Biochemist: The target is a DUF433 domain-containing protein from Halobacteria: MSSPEVVRTPDVLDGEPRLAETDISVLEVWSYVRELEWSHTETACHLSVSEPQIRAAVDYCEANPEEIAAVQEARRDREAAMAADLDV

The starting nanobody, numbered sequentially along its chain, is: QVQLVESGGGLVQAGDSLRLSCAASGRTAGLQATAWFRQAPGKEREFVAAITLSVDSTYYADSVRGRFTISKDNAKNTVNLRMNSLKSEDTAIYYCAAAPFYYYSSIVSSSNYHYWGQGTQVTVSS

Structural biologist: All the structures and outcomes here are computed predictions, so real binding may differ.

Biochemist: How does T52N alter the way the binder recognises the target?

Structural biologist: Recognition is predicted to worsen. T52, in CDR2, only grazes the target's E79, and with asparagine there the binder has no reliable placement. That faint contact does little to explain the setback. The starting sequence remains the working design.

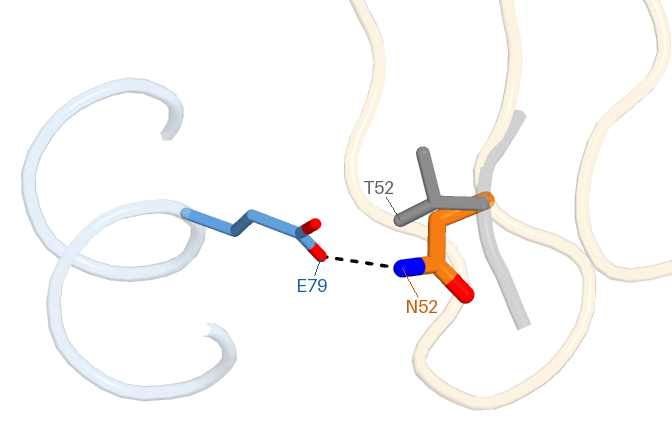
T52N is shown beside target E79, with the old side chain in gray, the new one in orange and the target residue in blue. These views use one predicted model apiece and draw its polar contacts as dashes; a bond that most other predictions lack is treated as absent in the text.

Biochemist: Would you tag P100Y as better, worse or a tie?

Structural biologist: A predicted tie. In CDR3, proline rests against the target's Y32 and L36, while tyrosine keeps only L36. Binder R27 also loses its salt bridge to target E37, and binder H114 leaves target W38. The contacts don't show what offsets these losses. The working design is unchanged.

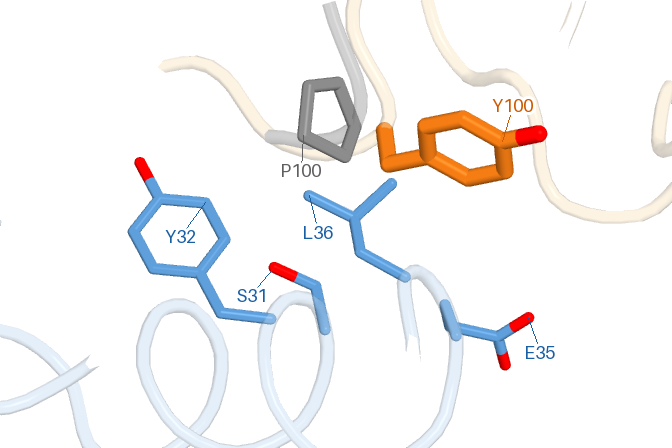
P100Y is shown with target S31, Y32, E35 and L36.

Biochemist: What do you predict for complex formation with Q32F?

Structural biologist: It is predicted to be disfavoured. The CDR1 glutamine lightly brushes the target's S31 and R75, and the phenylalanine candidate has no convincing bound arrangement. A rigid ring may fit poorly where a flexible polar chain is tolerated. Glutamine stays.

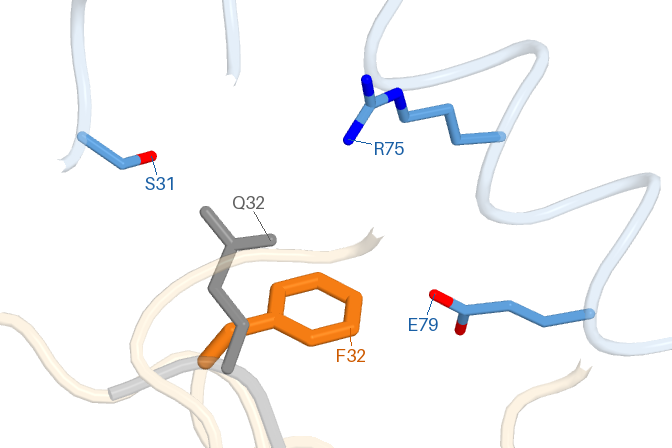
Q32F is shown with target S31, R75 and E79.

Biochemist: Give me a call on Y104L: keep, cut or indifferent?

Structural biologist: Keep; predicted binding improves. This CDR3 tyrosine lies against the target's M82 and L86, whereas leucine meets E79 and M82. The smaller, branched side chain may nestle more closely against that helix, where methionine and the carbon stem of glutamate offer a nonpolar surface. Y104L joins the working design.

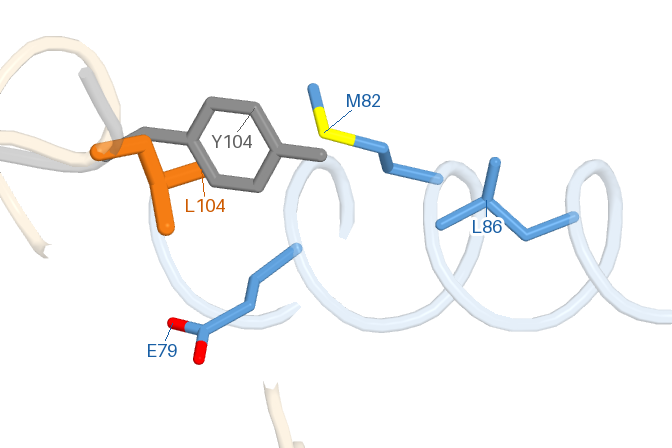
Y104L is shown with target E79, M82 and L86.

Biochemist: Is F101R favourable or unfavourable for binding?

Structural biologist: Strongly unfavourable, by prediction. F101 in CDR3 sits against the target's L27, E28 and R75, and with arginine no dependable complex emerges. Although target E28 might look like a partner for a positive charge, the swap probably sacrifices useful ring packing and brings that charge near target R75. Phenylalanine stays.

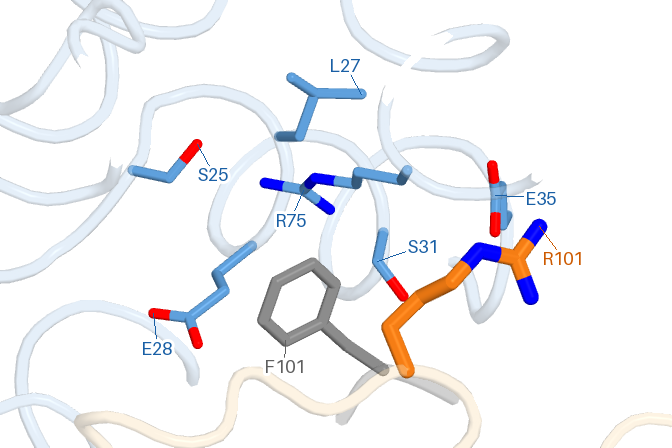
F101R is shown among target residues including L27, E28 and R75.

Biochemist: What does Q32Y do to recognition?

Structural biologist: Predicted recognition becomes much worse. In the working design, binder Q32 has no consistent target contact, yet tyrosine leaves the binder's position uncertain. Lost contacts don't explain that. Since phenylalanine also does poorly, I suspect that aromatic bulk here crowds the interface or disturbs the binder's loops. The swap is dropped.

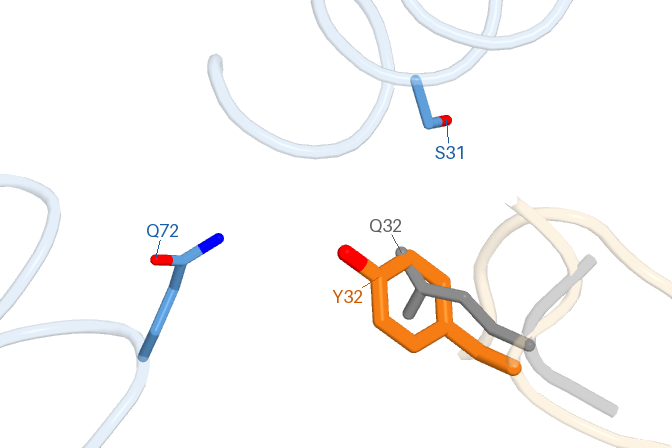
Q32Y is shown with target S31 and Q72.

Biochemist: Better, worse or a tie for R27Y?

Structural biologist: The prediction is a tie. The CDR1 arginine forms a salt bridge with target E37, while tyrosine instead lies against target E35 and hydrogen-bonds to it. One way of engaging this acidic patch seems to compensate for the other. The working design retains arginine.

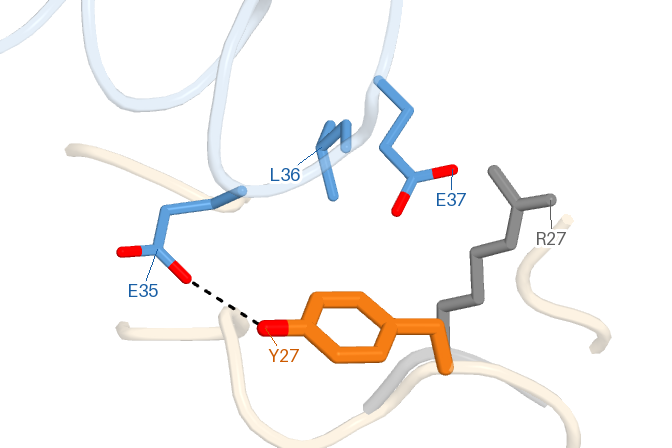
R27Y is shown with target E35, L36 and E37.

Biochemist: Predict the effect of S54E on complex formation.

Structural biologist: Complex formation is predicted to be favoured. The CDR2 serine hardly reaches the target's R76, but glutamate lies against it and forms a salt bridge. Next door, binder V55 gains contact with target A80. Extra reach and a complementary charge plausibly settle the loop against this helix. S54E is carried forward alongside Y104L.

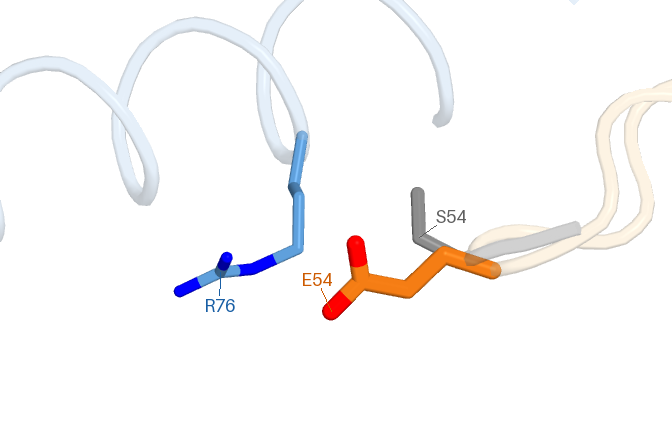
S54E is shown beside target R76.

Biochemist: What's your call on Y103W: keep, cut or indifferent?

Structural biologist: Cut; binding is expected to worsen. Y103 in CDR3 fits against the target's L13, S25 and E28, with hydrogen bonds to E28 and the backbone of S25. Tryptophan touches target L13 and E16 and makes neither bond. The larger ring apparently cannot stand in for tyrosine's shape and hydroxyl group.

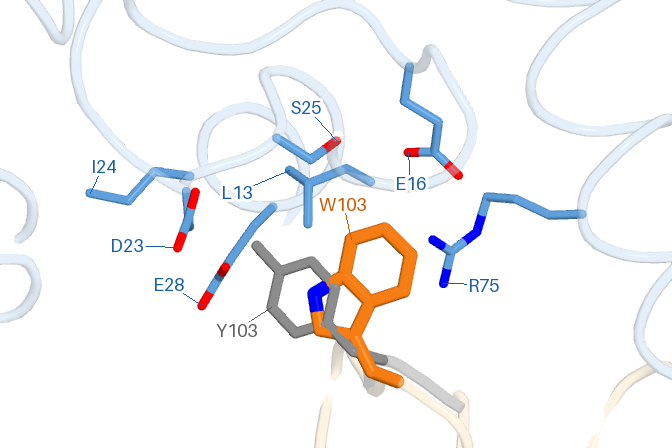
Y103W is shown among target residues including L13, E16, S25 and E28.

Biochemist: Would Y115L be favourable or unfavourable?

Structural biologist: Favourable, in the prediction. At the end of CDR3, tyrosine only skims the target's L36, whereas leucine makes fuller contact with it. Neighbouring binder H114 also gains a hydrogen bond to target H46. A closer hydrophobic fit between the two leucines is a reasonable explanation. The working design takes on Y115L.

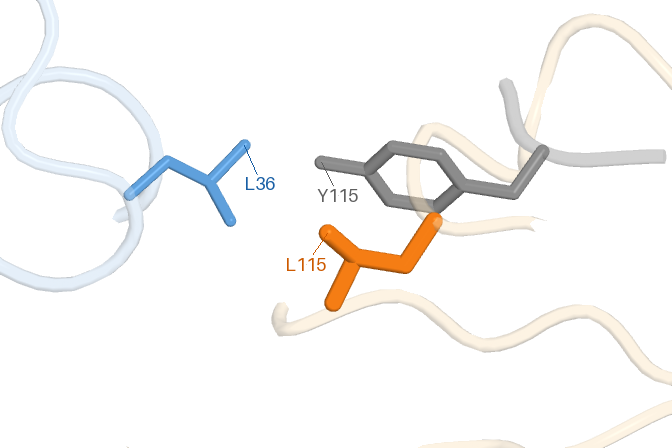
Y115L is shown beside target L36.

Biochemist: How does recognition respond to V55G?

Structural biologist: It is predicted to worsen sharply. The CDR2 valine presses against the target's R76, E79 and A80, while glycine holds no lasting contact. Binder E54 also loses its packing against target R76. Removing the side chain probably leaves a gap and makes the loop more flexible. Valine stays.

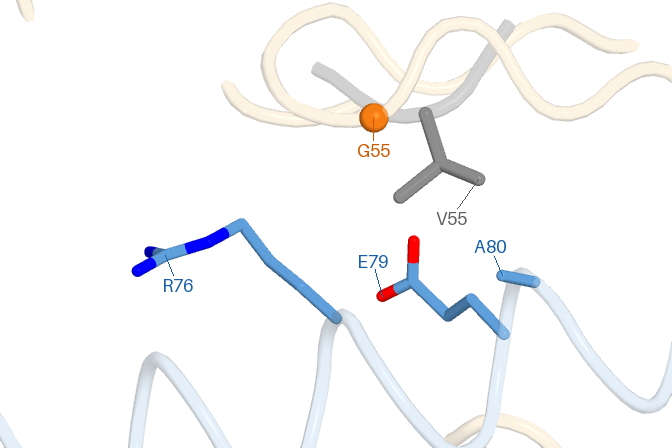
V55G is shown with target R76, E79 and A80.

Biochemist: Tag the Y103N candidate: better, worse or tie?

Structural biologist: Worse, as modelled. Asparagine gives up this CDR3 tyrosine's contacts with target L13, S25 and E28, including both hydrogen bonds, and merely brushes target R75. Binder R27 gains a hydrogen bond to the backbone of target R34, evidently too little to compensate. Taken with the tryptophan candidate, this suggests that neither polarity nor a ring alone is enough. The working design keeps tyrosine.

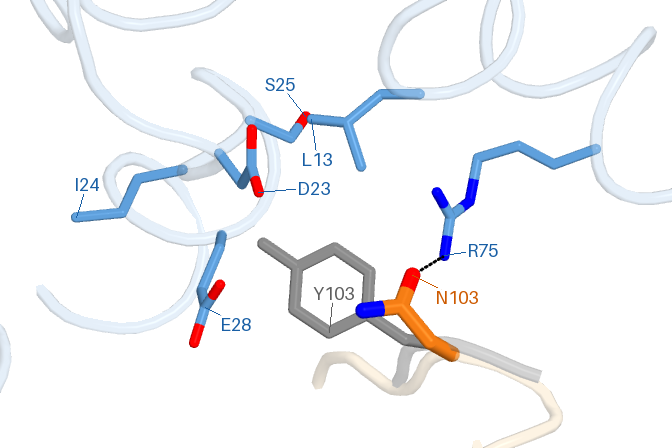
Y103N is shown among target residues including L13, S25, E28 and R75.

Biochemist: What should V55H do to complex formation?

Structural biologist: It is predicted to be strongly disfavoured. Histidine preserves valine's contacts with target R76 and E79 but misses A80, and the binder shifts. Its R27, Y59 and P100 gain contacts with target E37, L86 and Y32, respectively. Meanwhile its P100 leaves target S31 and E35, and its H114 leaves target W38. With glycine also faring badly, this CDR2 site seems to need a compact hydrophobic group, and valine remains.

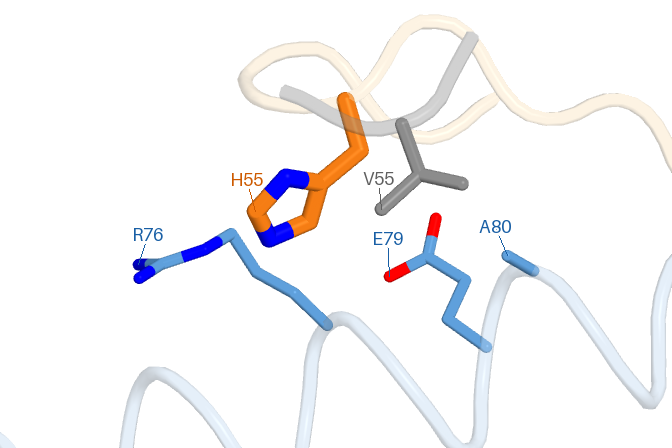
V55H is shown with target R76, E79 and A80.

Biochemist: Keep, cut or indifferent on T52V?

Structural biologist: Cut; predicted binding is far worse. In the current working design, T52 both lies against target E79 and hydrogen-bonds to it. Valine is similar in shape but lacks the hydroxyl, and scarcely meets E79. Binder S57 loses its own hydrogen bond and packing there too, though binder P100 gains contact with target Y32. Threonine probably supports a small polar network in CDR2. Asparagine's earlier result suggests that geometry matters as well as polarity.

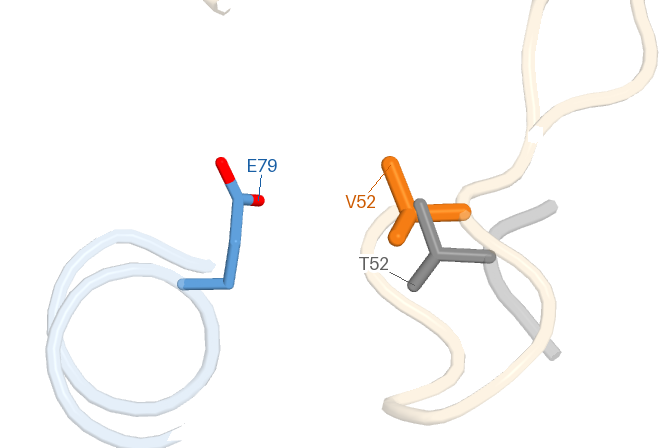
T52V is shown beside target E79.

Biochemist: Does F101Q come out favourable or unfavourable?

Structural biologist: It is expected to be very unfavourable. The CDR3 ring normally rests on target L27, E28 and R75, and with glutamine the binder cannot be placed with any certainty. Glutamine is neutral, so charge alone is unlikely to explain the earlier arginine result. Losing a broad hydrophobic face fits both candidates. F101 stays.

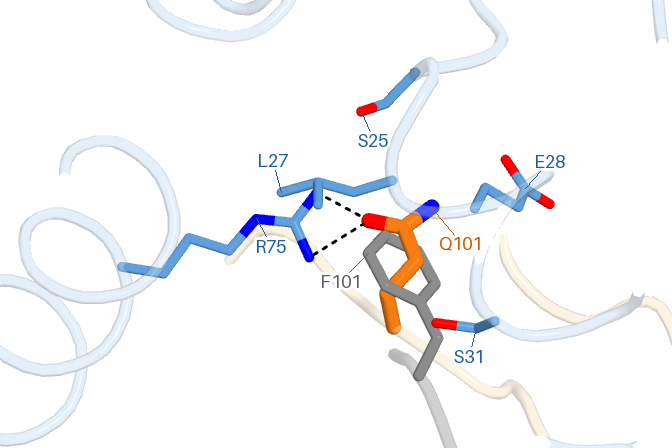
F101Q is shown with target S25, L27, E28, S31 and R75.

Biochemist: How does P100Y alter recognition in the present working design?

Structural biologist: Recognition is predicted to improve. The CDR3 proline now contacts target S31, E35 and L36, and tyrosine retains E35 and L36. Binder R27 gains a hydrogen bond to the backbone of target R34, while binder H114 loses its bond to target H46. Those exchanges don't clearly explain the gain. Because the same swap ties in the starting design, its value seems to depend on the swaps accumulated since. P100Y is kept.

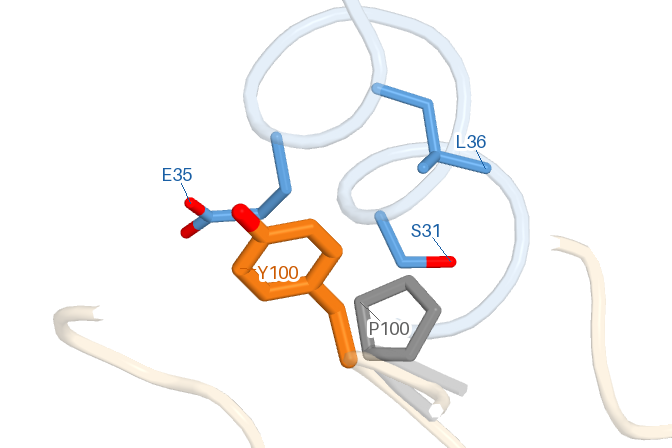
P100Y is shown with target S31, E35 and L36.

Biochemist: Which design is best overall?

Structural biologist: The one carrying S54E+P100Y+Y104L+Y115L. It is predicted to be far better than the start, and its interface is modelled with confidence.

Its sequence is: QVQLVESGGGLVQAGDSLRLSCAASGRTAGLQATAWFRQAPGKEREFVAAITLEVDSTYYADSVRGRFTISKDNAKNTVNLRMNSLKSEDTAIYYCAAAYFYYLSSIVSSSNYHLWGQGTQVTVSS

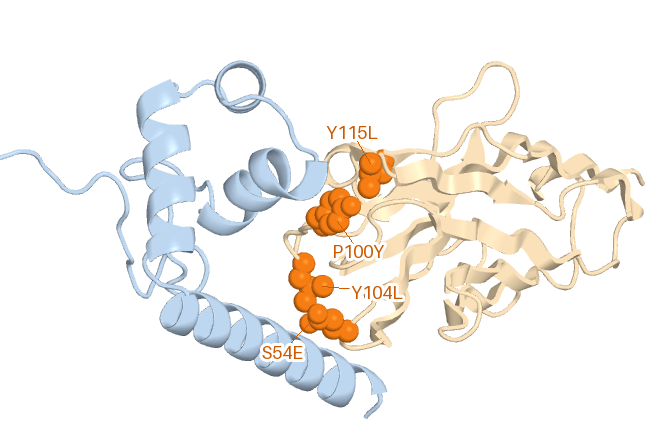
The whole final complex is shown with the target in pale blue, the binder in pale orange and the side chains that differ from the start as orange spheres.

Biochemist: So what does this target want from a binder?

Structural biologist: The predictions favour an aromatic centre in CDR3. That means phenylalanine at 101 against target L27, E28 and R75, and tyrosine at 103 hydrogen-bonding to target E28 and the S25 backbone. Binder Y102 also bonds to target R75 and E79, although no swap tests its importance. Around that centre, they favour leucine at 104 against target E79 and M82, and leucine at 115 against target L36. Tyrosine at 100, beside target E35 and L36, helps with the other kept swaps in place.

In CDR2, they favour threonine at 52, sharing target E79 with binder S57, a negative charge at 54 facing target R76, and compact valine at 55 against target R76, E79 and A80. Binder position 27 looks more tolerant, accepting arginine or tyrosine beside the target's acidic E35 and E37.

They argue against aromatic bulk at binder position 32, flexible polar chains at 101, replacements that lack the hydroxyl at 52 or 103, and either removing the side chain at 55 or enlarging it to histidine.